The target is a very-short-patch-repair endonuclease from Hyphomicrobiales. The binder, an antibody Fv, sits on a mostly helical site where arginines and glutamates lie beside a pair of tyrosines.

Target sequence: MRKRMTAGEQKLWSELREFRRYYGIHVRKQAPIGPYVVDFVIHDKGLVVEVDGEHHCLPDQIMSDRRRDEWLAGQGYRVLRLTTGELGESFDGCIEEILKEIGLMK

Starting Fv: VH: QVQLVQSGAEVKKPGASVKVSCKGSGYDFTNNYMHWVRQAPGQRLEWIGEIFPGDSEIKYNQKFKGRVTLTVDISASTAYMELSSLRSEDTAVYYCARWDTEHVELGIDIWGQGTLVTVSS VL: DVVMTQSPLSLPVTPGEPASISCRSSQSVLYYGGDIYLNWYLQKPGQSPQLLIYGASNRYSGVPDRFSGSGSGTDFTLKISRVEAEDVGVYYCMQSAHFPYTFGQGTKVEIK

All structures and binding outcomes here are computed, not measured. Numbering is sequential along each chain. Binder residues carry VH or VL, and unprefixed residues belong to the target. Each step mutates the best design so far, which I call the template.

Step 1: after VH V104Y + VL Y32M, the binder is predicted to bind more loosely, so neither is kept. In the template, VH V104 in CDR-H3 rests against R21, Y22 and Y23. VL Y32 in CDR-L1 lies across E15, D92, I95, E96 and L99, with a hydrogen bond to D92 and a backbone hydrogen bond to Y23. The variant cannot be placed reliably on the target, so its contacts are unknown, and either mutation could be responsible.

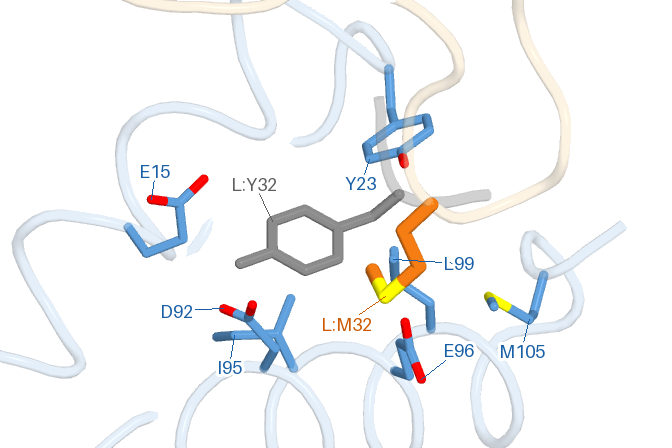
VL Y32M laid onto the template's pose near E15, Y23, D92 and I95, with the old side chain gray, the new one orange and target residues blue. These views use one predicted model apiece and draw its polar contacts as dashes; the text follows the consensus of the predictions, so the two can differ.

Step 2: against the template, VL Y37Q likely wins on predicted binding. This CDR-L1 position gives up its hydrogen bond to the Y22 backbone but still touches Y22. Elsewhere, VH W99 gains a hydrogen bond to the R21 backbone, VH Y33 settles against R20 and VL Y31 against E15, while VL Y32 loses E96. The smaller side chain may let the surrounding loops seat better. This variant becomes the template.

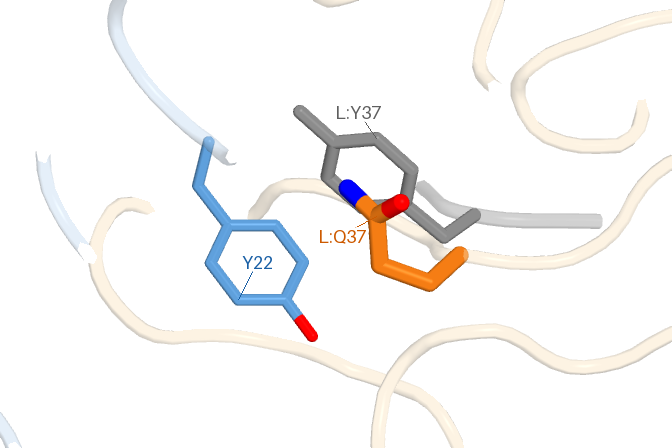
VL Y37Q beside target Y22.

Step 3: the VH N31G + VH Y33F variant looks like neither a better nor a worse binder in the prediction, so the template stays. In CDR-H1, glycine loses only a glancing contact with H26. Phenylalanine drops the hydrogen bond to R20 but still lies against R20 and R21, which suggests the hydroxyl is dispensable.

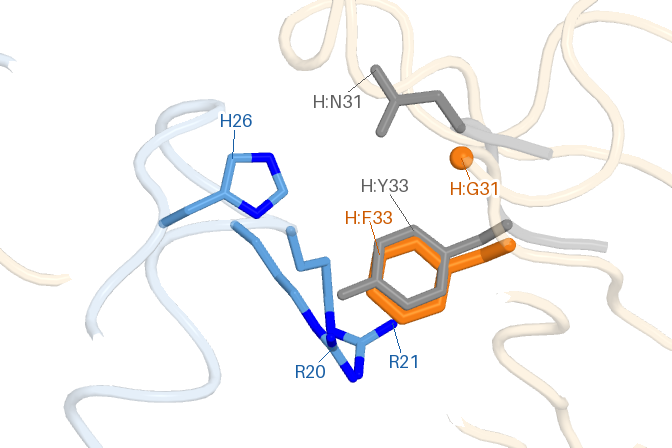
VH N31G + VH Y33F with target R20, R21 and H26.

Step 4: with VL Q37I + VL F99K, predicted binding is preserved. Isoleucine keeps the Y22 contact. In CDR-L3, lysine trades the ring's contact with R21 for a salt bridge to E18, but it brings positive charge near R21, and VH K59 loses its own bridge to E18. The gains and losses may simply cancel. Neither mutation is kept.

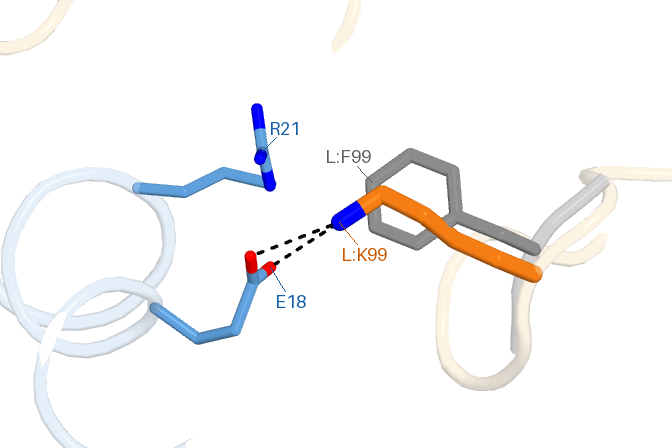
VL F99K near target E18 and R21.

Step 5: after VH K59E + VL Q37V, the binder is expected to bind much more loosely, and both are dropped. The charge reversal in CDR-H2 replaces a salt bridge to E18 with one to R17. Valine still touches Y22, and VL A97 gains a backbone hydrogen bond to it. Leaving E18 without its positive partner is a plausible cause, though the valine is not tested separately.

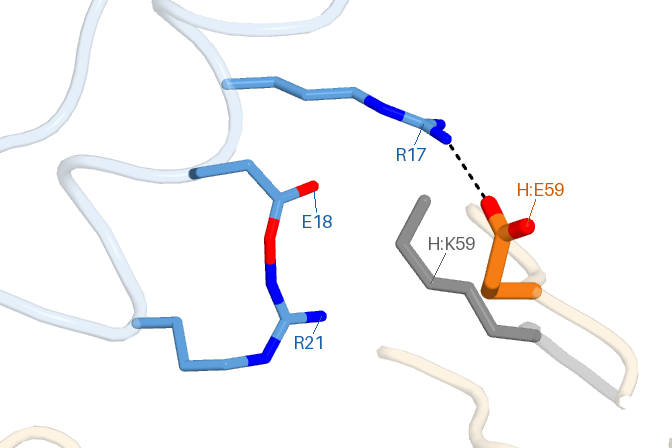
VH K59E with target R17, E18 and R21.

Step 6: against the template, VH Y33F + VH W99T likely ties on computed binding. Phenylalanine again covers R20 and R21 without the hydrogen bond. In CDR-H3, tryptophan leans on R21 and bonds to its backbone, whereas threonine makes no lasting target contact. The contacts do not explain why that loss is tolerated. The template is unchanged.

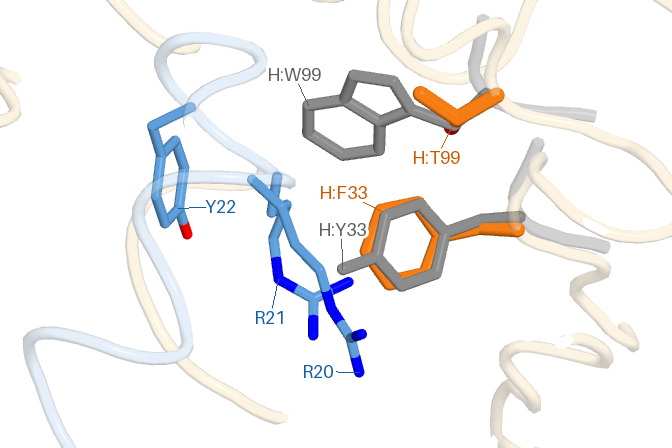
VH Y33F + VH W99T with target R20, R21 and Y22.

Step 7: the VH V104P + VL Y101F variant is modelled as a better binder than the template. Proline keeps valine's contacts with Y22 and Y23 but lets go of R21. In CDR-L3, phenylalanine loses the hydrogen bond to R21 and only grazes R21 and Y22. Proline may stiffen CDR-H3, or removing the hydroxyl may lower the cost of burying that ring, but the pair cannot tell us which. Both are carried forward.

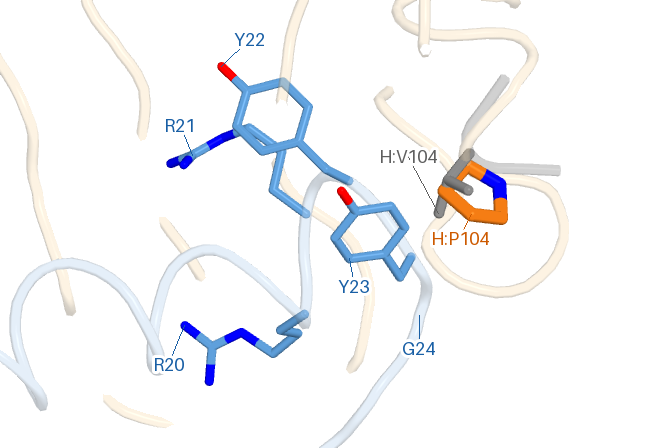
VH V104P beside the target stretch from R20 to G24.

Step 8: with VL Y31F + VL Y32L, predicted binding is diminished. VL F31 stays against Y22 and Y23 but cannot hydrogen bond to E15. VL L32 reaches only I95, giving up E15, L99 and the bonds to D92 and Y23. Leucine seems too small to span this patch, although the lost E15 bond may also count. Both tyrosines stay.

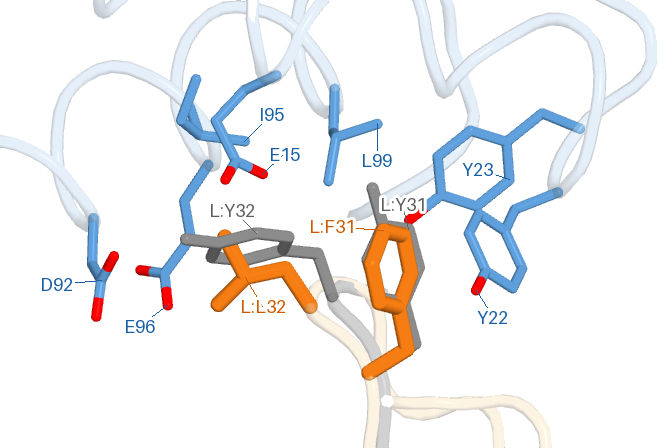
VL Y31F + VL Y32L with target E15, Y22, Y23, D92 and I95.

Step 9: after VH E50S, the binder is predicted to bind as before. The salt bridge from this CDR-H2 position to R21 becomes a hydrogen bond, and VL F99 picks up contact with E18. A neutral polar partner appears to be enough for R21 here. The template keeps its glutamate.

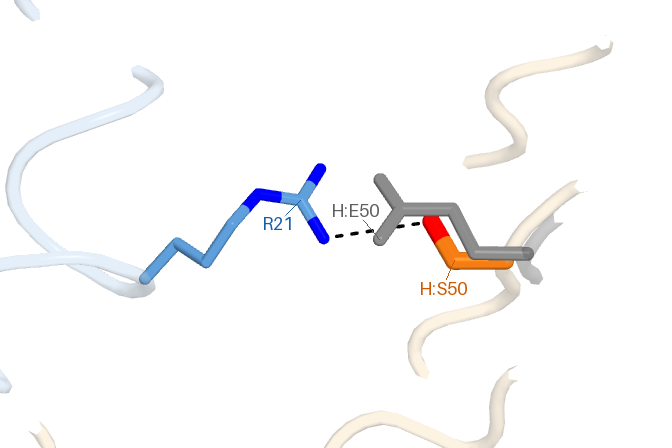
VH E50S beside target R21.

Step 10: against the template, VH T101R + VL F101E likely loses on predicted binding, and is set aside. In CDR-H3, arginine presses against R20 and G24, which threonine only brushes, while the VL glutamate forms a salt bridge to R21. Added contacts need not help: stripping water from two new charges, one an arginine next to R20, may cost more than they return.

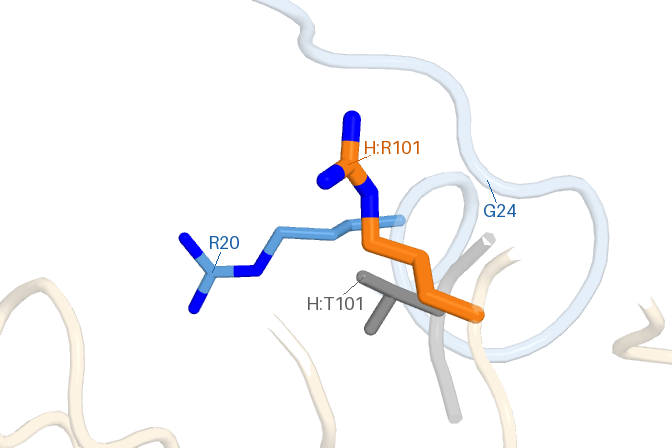
VH T101R with target R20 and G24.

Step 11: the VL S96I + VL F101Y variant looks like a worse binder in the prediction, so it is not kept. Tyrosine restores the hydrogen bond to R21, and VL I96 in CDR-L3 retains serine's backbone hydrogen bond to Y22. Since no contact is lost, the cause could be isoleucine's branched bulk, the returning hydroxyl or both.

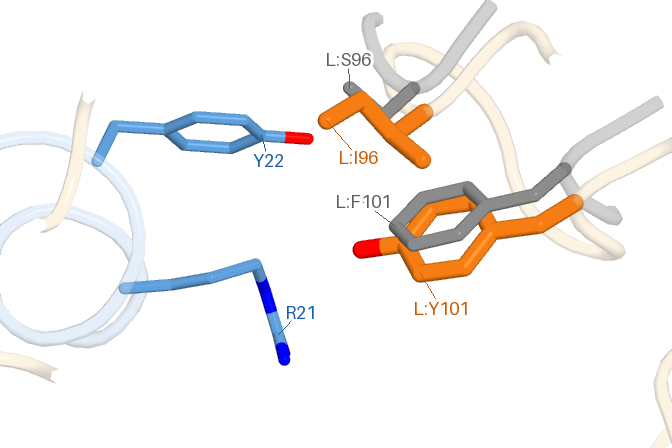
VL S96I + VL F101Y with target R21 and Y22.

Step 12: with VL Y32F, modelled binding is preserved. The ring still spans E15, D92, I95 and L99 and the backbone bond to Y23 survives, so only the hydrogen bond to D92 goes. Read alongside step 8, this suggests that the broad aromatic face matters more than the hydroxyl. The template keeps tyrosine.

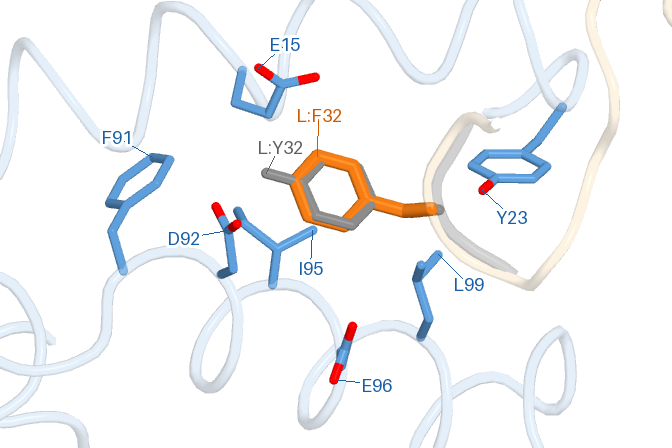
VL Y32F among target E15, Y23, D92, I95 and L99.

Step 13: after VH Y33T, the binder is predicted to bind more loosely. Tyrosine covers R20 and R21 and bonds to R20, while threonine scarcely reaches R21. New contacts from VH E57 to R17 and VL F99 to E18 do not compensate, and VH E50 ends up near the like-charged E18. Since both phenylalanine variants hold level, the useful feature is probably a flat ring against the arginines. The mutation is dropped.

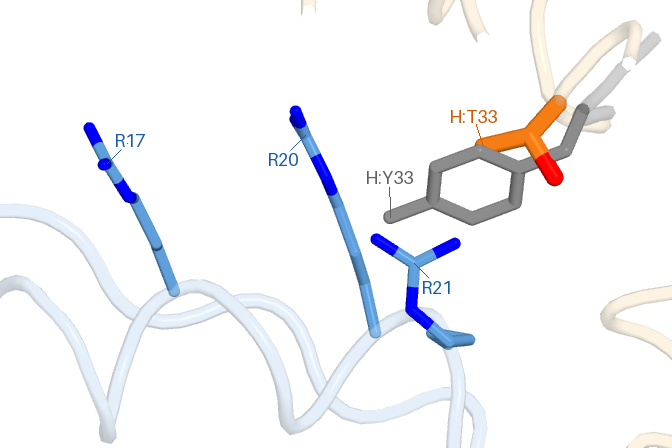
VH Y33T with target R17, R20 and R21.

Step 14: against the template, VH E50K likely loses on computed binding by a wide margin, and is discarded. The salt bridge to R21 gives way to a positive charge beside it. The lysine pairs with E18, which VH K59 loses. VH W99 also comes off Y22, and the CDR-L3 backbone bonds rearrange. Given that serine is tolerated, repulsion and the disturbed neighbors are likelier causes than the missing bridge alone.

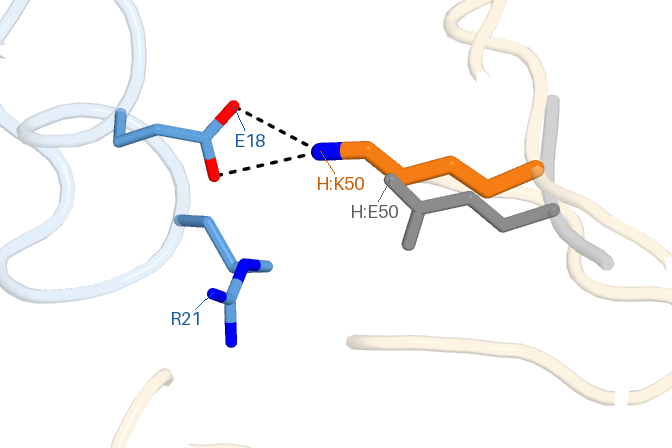
VH E50K near target E18 and R21.

Step 15: the VL S96Y variant is modelled as a far worse binder than the template. The backbone hydrogen bond to Y22 persists, so the contacts offer no explanation. Crowding is a reasonable guess, and it would also fit the isoleucine variant in step 11. Serine stays.

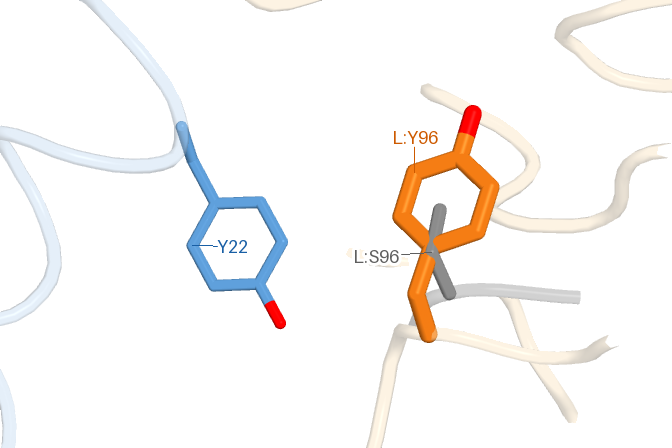
VL S96Y beside target Y22.

Step 16: with VL D35L, predicted binding is enhanced. The CDR-L1 aspartate has no stable contact with the target, whereas leucine nestles against Y22 and Y23, although VL Y32 slips off L99. A nonpolar side chain probably suits these rings better than a carboxylate that prefers water. The mutation is kept.

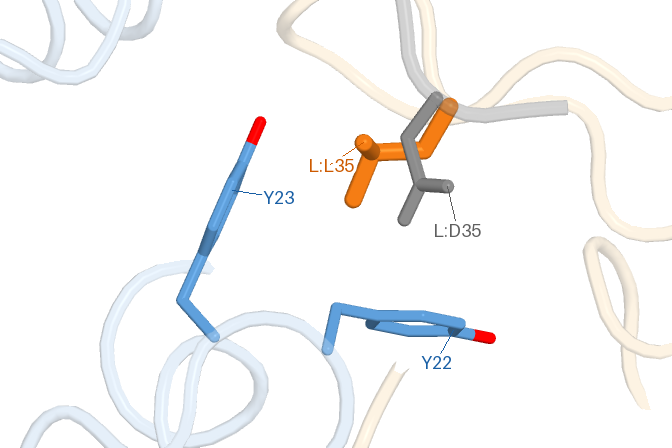
VL D35L with target Y22 and Y23.

The best design overall is VH V104P + VL D35L + VL Y37Q + VL Y101F. It is predicted to bind far better than the starting Fv, and its interface is modelled with confidence.

Final Fv: VH: QVQLVQSGAEVKKPGASVKVSCKGSGYDFTNNYMHWVRQAPGQRLEWIGEIFPGDSEIKYNQKFKGRVTLTVDISASTAYMELSSLRSEDTAVYYCARWDTEHPELGIDIWGQGTLVTVSS VL: DVVMTQSPLSLPVTPGEPASISCRSSQSVLYYGGLIQLNWYLQKPGQSPQLLIYGASNRYSGVPDRFSGSGSGTDFTLKISRVEAEDVGVYYCMQSAHFPFTFGQGTKVEIK

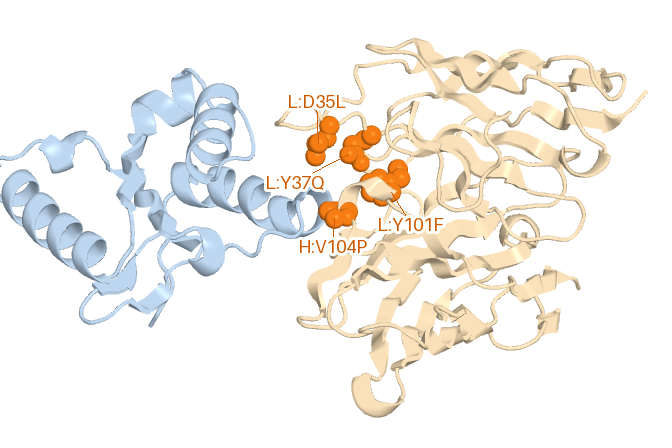
The whole final complex, with the target pale blue, the binder pale orange and side chains that differ from the start as orange spheres.

For this target, the predictions favor a snug, largely nonpolar rim around Y22 and Y23, built from VL Y31, VL L35 and VH P104, with glutamine preferred over tyrosine at VL 37. The proline's benefit is seen only together with VL F101. They also favor aromatic rings at VH 33, against R20 and R21, and at VL 32, across E15, D92 and I95. The hydroxyl appears optional at both.

On the charged side, the favored design pairs VH D55 with R20, VH E57 with R17 and R20, and VH K59 with E18, while either glutamate or serine at VH 50 serves R21. The clearest things to avoid are a positive charge at VH 50, a bulky side chain at VL 96 and loss of the ring at VH 33. Charge reversal at VH 59, nonaromatic residues at VL 32 and new charges at VH 101 and VL 101 are also disfavored in the predictions, though that evidence comes only from paired mutations.